Client: The target is DUF3168 domain-containing protein.

Target sequence: MAEPEKLTIQDAENAQKGILALALAYPDYPKLFKADNTTIRWNSIKADRSIGLFPIQGAVYLKKYVSGSYVAQMPFQILYKCSPTTNRASIEAQEMLNNLAAWMEESGIEFKDPHLTLQSITRTSPVYGGEQDEKTVVYAINIQLKYFYKK

Starting binder: SKRERALARARAVVARAEREAGTVEEYIDMLDDFLVKIISEDEIEFDIARDFLNEQMKERLREAQ

The two are predicted to dock like this:
Amino acid sequence: MAEPEKLTIQDAENAQKGILALALAYPDYPKLFKADNTTIRWNSIKADRSIGLFPIQGAVYLKKYVSGSYVAQMPFQILYKCSPTTNRASIEAQEMLNNLAAWMEESGIEFKDPHLTLQSITRTSPVYGGEQDEKTVVYAINIQLKYFYKK
Amino acid sequence: SKRERALARARAVVARAEREAGTVEEYIDMLDDFLVKIISEDEIEFDIARDFLNEQMKERLREAQ
């Protein structure tokens, strides 16, 4: 087992709640996209137009200190499922992901646990395309959340 | 420079902790509290201070042995 037995599971739950709340609060979604719990989900995504937020692989601990404090991460991706019919609509969908990610980077989260302090939220990829069927495209962007645990 | 600023600030908190901490635990806690303070200010300065302060903590723990 590569990680300590401490509050790592609780850290992830605090982080995912904060990230989901940020996505729900983003003010600049396209006019016809309703940002609510039916269209924005953690660790799942709908069959139609929606956003999914998914944790992705990566080391949990980036640096441990002799005090028992550490810097850790929770990397995740944002998937946007949509059906663009023009090149303009496709570009606008990708721009939405970039703008959402930038807004998350600027806004940050607060943790419920007073031992945890946000260091940064940072894009770690450009927007890229996922698998498509005849009428559906999924765009993705990867993001790293970094935080400090003070023992 | 960011490096010079980060190290000057880190040395100041070490000097304060050396004067004021009565135990190794208090010394370490004062240094970690400083790191909590600066983590939201600048990531590069945090990283520099973190590495310096971690070495100071190691040295203090060795002395307590």

Consultant: All structures and binding effects discussed here are computed, not measured.

Client: What happens with the binder replacements Asp29 to Asn, Glu43 to His and Asn54 to Asp?

Consultant: Predicted binding is improved, making this the current lead. In helix 2, Asn29 trades a salt bridge to target Lys150 for a hydrogen bond. In helix 3, His43 keeps touching target Gln119 but loses the salt bridge to Lys146, while Asp54 preserves contacts with target Tyr65 and the Val66 backbone. These contacts don't explain the gain.

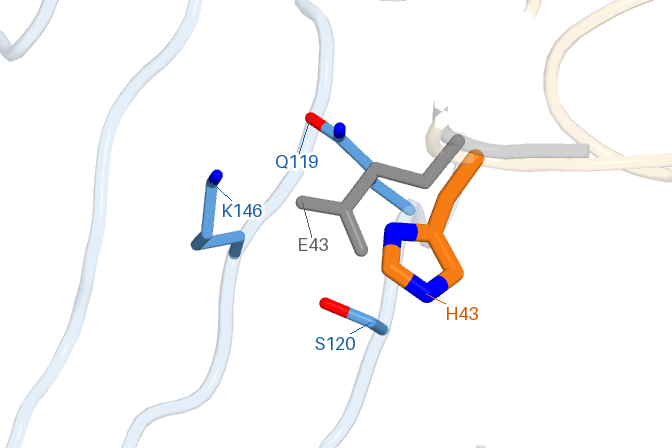
Glu43 to His beside Gln119, Ser120 and Lys146, with the old side chain gray, the new orange and target residues blue. These views use one predicted model apiece and draw its polar contacts as dashes; the text goes by what most predictions agree on, which may be fewer bonds.

Client: What about Asp51 to Lys with Asp54 to Glu?

Consultant: The pair is predicted to be severely damaging. No reliable binding pose emerges, but Asp51 formed a salt bridge with target Lys63, which a lysine would plausibly repel.

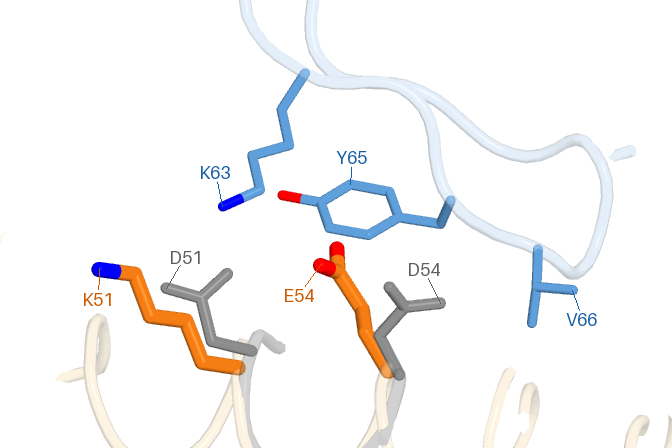
Asp51 to Lys and Asp54 to Glu, superimposed on the earlier pose near target Lys63, Tyr65 and Val66.

Client: And Arg50 to Tyr with Lys58 to Arg?

Consultant: This design is predicted to bind far worse, and its placement is uncertain. Arg50 hydrogen-bonded to target Tyr65 and touched Val71, while Lys58 lay against target Val66. A rigid ring at 50 may fit poorly.

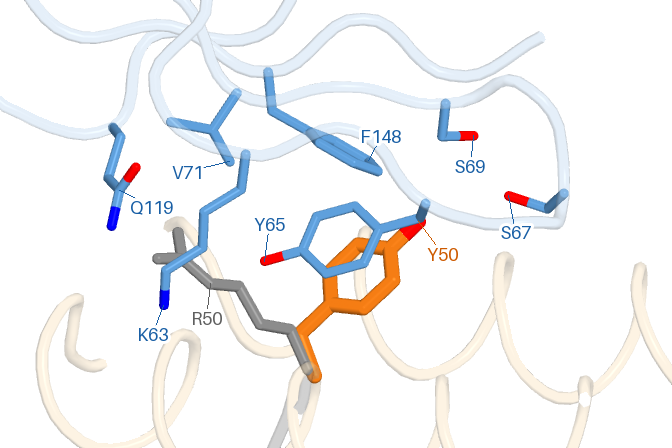
Arg50 to Tyr near target Tyr65 and Val71.

Client: How does Ile39 to Thr with Asp51 to Lys fare?

Consultant: Predicted binding is reduced, with no dependable pose. Ile39, in helix 2, rested on target Thr117, Gln119 and Phe148. Threonine is more polar, but the repeated charge reversal opposite target Lys63 could equally be responsible.

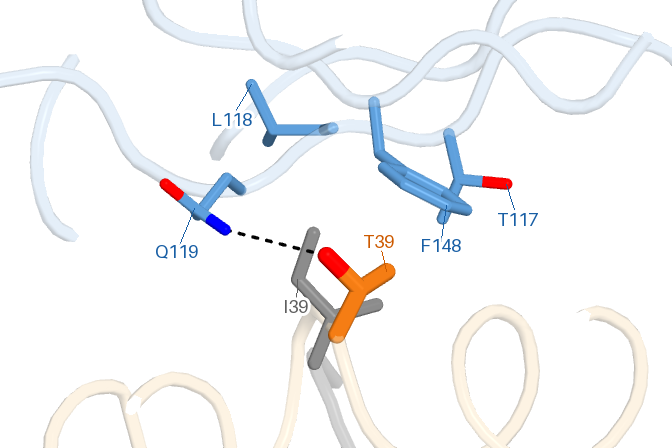
Ile39 to Thr beside target Thr117, Gln119 and Phe148.

Client: Suppose Asp33 goes to Glu and Phe46 to His?

Consultant: That is predicted to impair binding greatly, leaving the arrangement unresolved. Asp33 paired with target Lys150, and Phe46, in helix 3, covered target Val71, Gln119 and Phe148. The smaller, polar histidine probably suits that largely hydrophobic patch less well.

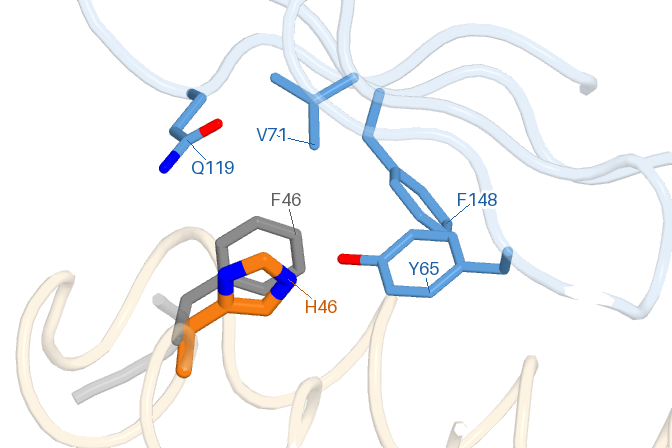
Phe46 to His among target Val71, Gln119 and Phe148.

Client: What of Arg50 to Met with Asp51 to Gln?

Consultant: The design is predicted to bind worse. Met50 touches target Tyr65 and Phe148 without arginine's hydrogen bond, and neutral Gln51 only grazes target Lys63. Binder Asn29 also loses its hydrogen bond. The missing salt bridge at 51 is a plausible cause, consistent with both Lys51 designs.

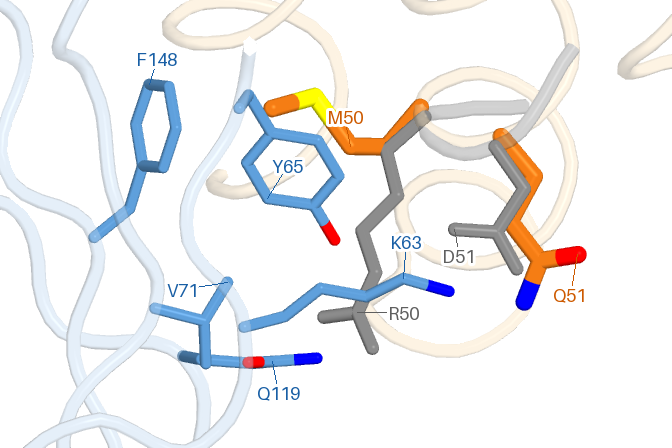
Arg50 to Met and Asp51 to Gln near target Lys63, Tyr65 and Phe148.

Client: And Asn29 to Lys with Ile39 to Leu?

Consultant: Predicted binding is sharply reduced, and the binder cannot be placed with confidence. Lys29 would put a positive charge by target Lys150, Asn29's hydrogen-bond partner. Leucine also reshapes the side chain facing target Thr117 and Phe148, so either could matter.

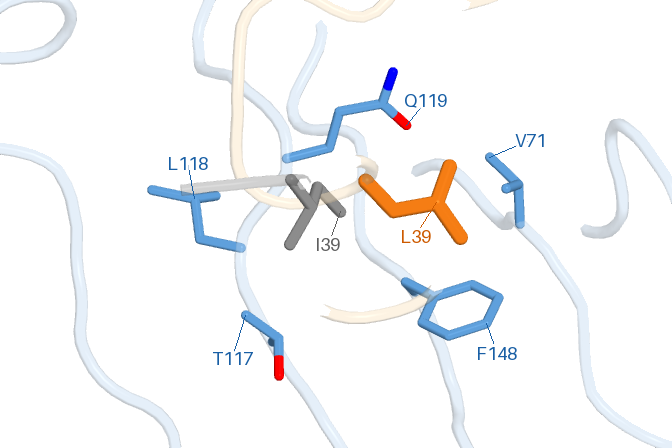
Ile39 to Leu, superimposed on the earlier pose near target Thr117, Gln119 and Phe148.

Client: What does Phe46 to Glu with Arg50 to Tyr do?

Consultant: It is predicted to be very damaging. Without a trustworthy pose, I can only infer that target Val71 and Phe148 are poorly served by a carboxylate in place of a ring, or that tyrosine fits badly beside target Tyr65.

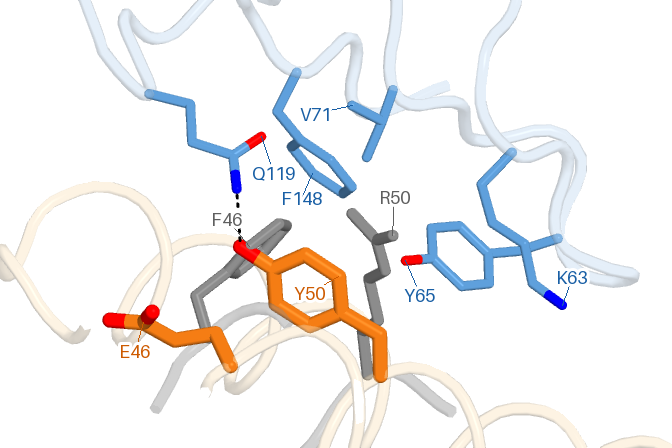
Phe46 to Glu and Arg50 to Tyr near target Tyr65, Val71 and Phe148.

Client: How about Ser40 to Gly with Arg50 to Gly?

Consultant: Predicted binding is greatly improved, and this becomes the current lead. Position 40, in a loop, has no steady target contact before or after. Gly50 scarcely reaches target Tyr65, and binder Phe46 and Asp47 lose contact with target Gln119. Lost contacts don't explain the gain. Glycine might ease the loop's turn or relieve crowding at 50, but the effects can't be separated.

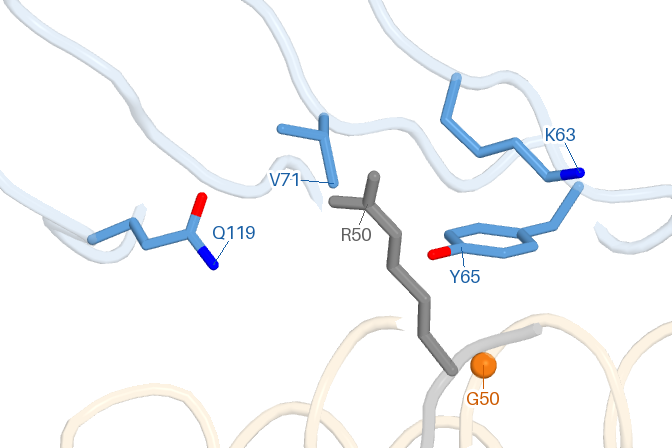
Arg50 to Gly near target Tyr65 and Val71.

Client: What follows from Val36 to Met with Lys58 to Ile?

Consultant: They are predicted to impair binding. Met36, in helix 2, keeps valine's contacts with target Phe148 and Lys150 and adds His115. Ile58 still touches target Val66, but binder Met57 shifts from there to target Ser67. The longer methionine may disturb how the helices sit.

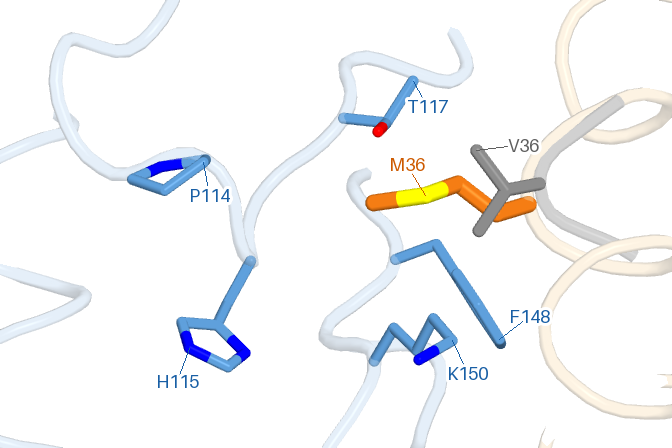
Val36 to Met beside target His115, Phe148 and Lys150.

Client: And Asn29 to Arg, Gly50 to Ala and Asp54 to Glu?

Consultant: This design is predicted to bind much worse. Arg29 loses the hydrogen bond and hardly meets target Lys150, suggesting charge repulsion, as with Lys29. Ala50 now rests on target Tyr65, and Glu54 keeps aspartate's contacts while adding packing against target Val66. Those additions evidently don't compensate, and could themselves cause crowding.

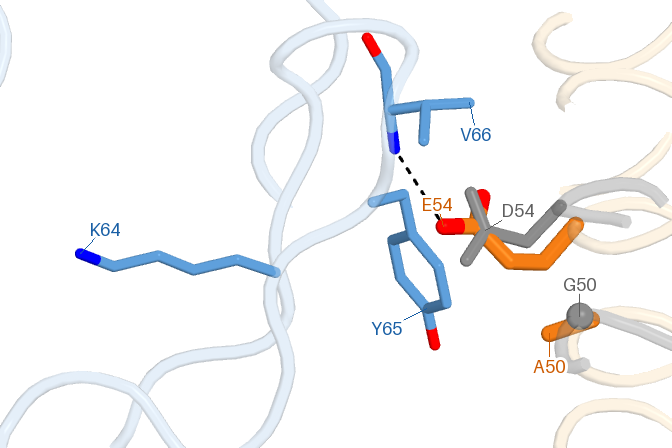
Gly50 to Ala and Asp54 to Glu near target Tyr65 and Val66.

Client: What about Phe46 to Tyr with Leu61 to Val?

Consultant: Predicted binding is heavily reduced, with no convincing pose. Tyrosine may push a hydroxyl into the patch at target Val71 and Phe148, while the shorter valine, near the end of helix 3, may fall short of target Val66.

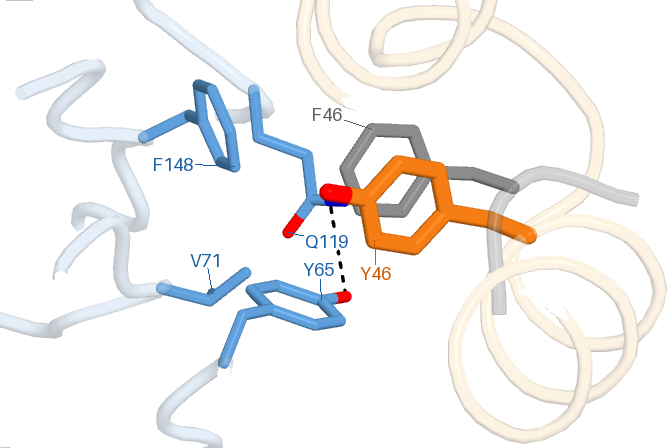
Phe46 to Tyr beside target Val71 and Phe148.

Client: How do Ile39 to Ala and His43 to Glu perform?

Consultant: Together they are predicted to be advantageous, giving a new current lead. Ala39 keeps target Thr117 but releases Gln119 and Phe148. The restored Glu43 still touches target Gln119, regains the Lys146 salt bridge and adds a hydrogen bond to Ser120. Those bonds may drive the gain, perhaps with alanine making room, although His43 also appeared in an improved design.

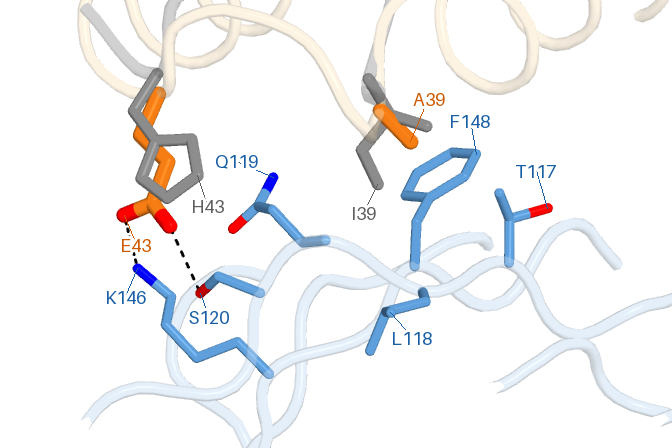
Ile39 to Ala and His43 to Glu near target Thr117, Gln119, Ser120 and Lys146.

Client: And Asp33 to Glu, Val36 to Ala and Phe46 to Glu?

Consultant: These are predicted to impair binding. Glu33 touches target Lys150 without the salt bridge, while Ala36 keeps valine's partners. Glu46 leaves target Val71 and Phe148 to hydrogen-bond with Gln119. Binder Asp47 gains a salt bridge to target Lys63, but the new polar contacts apparently don't offset the losses.

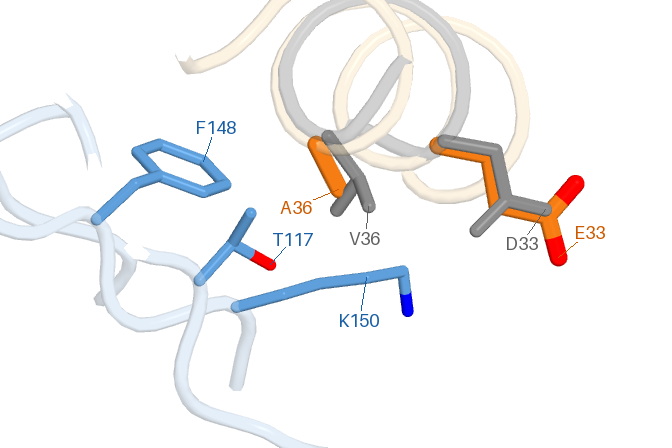
Asp33 to Glu and Val36 to Ala near target Phe148 and Lys150.

Client: What happens with Phe46 to Trp, Met57 to Val and Lys58 to Pro?

Consultant: The design is predicted to bind far worse, and its pose is unclear. Tryptophan may be too bulky against target Val71 and Phe148. Met57 and Lys58 both touched target Val66, and valine and especially proline tend to destabilize a helix.

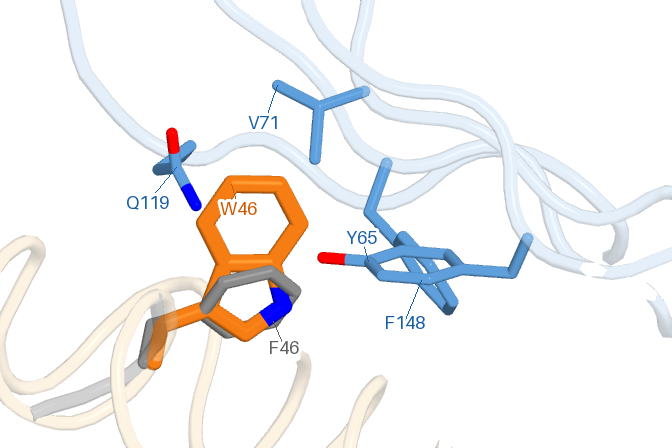
Phe46 to Trp, superimposed on the earlier pose near target Val71 and Phe148.

Client: And Asp33 to Gly with Ile44 to Glu?

Consultant: Predicted binding is reduced. Gly33 gives up the salt bridge to target Lys150, and binder Asn29 loses its hydrogen bond there, despite some added packing elsewhere. Neither residue at 44 steadily contacts the target. Losing the grip on Lys150 is a likely cause, though glycine may also loosen helix 2.

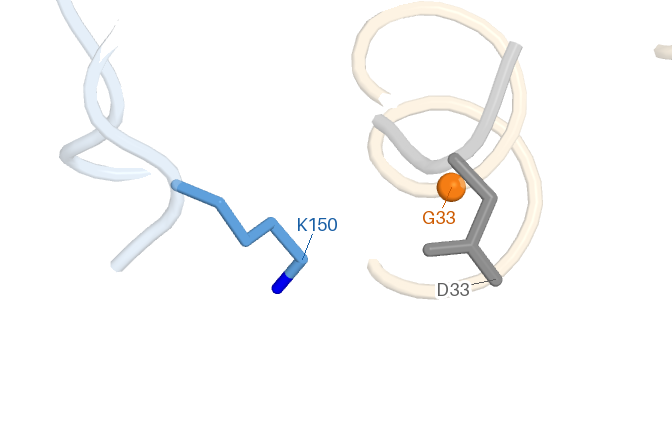
Asp33 to Gly beside target Lys150.

Client: Which design is best overall?

Consultant: The current lead, carrying Asp29 to Asn, Ile39 to Ala, Ser40 to Gly, Arg50 to Gly and Asn54 to Asp. It is predicted to bind far better than the starting binder, with a confidently modelled interface.

Final sequence: SKRERALARARAVVARAEREAGTVEEYINMLDDFLVKIAGEDEIEFDIAGDFLDEQMKERLREAQ

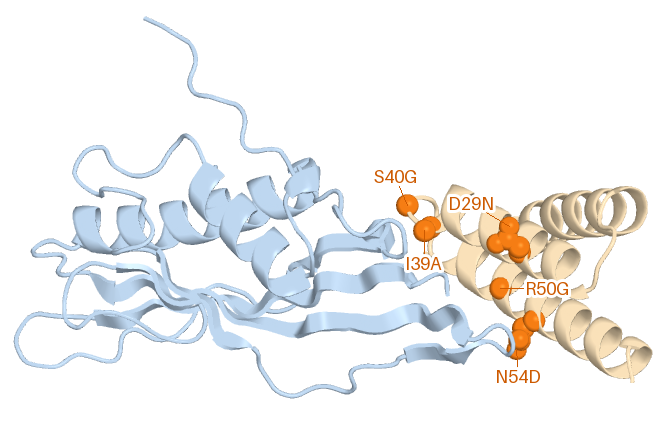
The final complex, with the target pale blue, the binder pale orange and side chains that differ from the start as orange spheres.

Client: What does this target want from a binder?

Consultant: The predictions favor acidic side chains facing the target's lysines: binder Asp33 at Lys150, Glu43 at Lys146 and Asp51 at Lys63. Hydrogen bonds run from binder Asn29 to target Lys150, Asp32 to Ser67 and Ser69, and Asp54 to the Val66 backbone.

Binder Leu35, Val36 and Phe46 supply hydrophobic cover for target Phe148, with Phe46 also reaching Val71, while binder Met57, Lys58 and Leu61 surround target Val66. Small residues are favored at binder positions 39, 40 and 50.

The predictions argue against positive charge at 29 or 51, lengthening Asp33 or Asp54, tyrosine at 50 and replacing Phe46. Every design combined replacements, so each single-position preference remains an inference.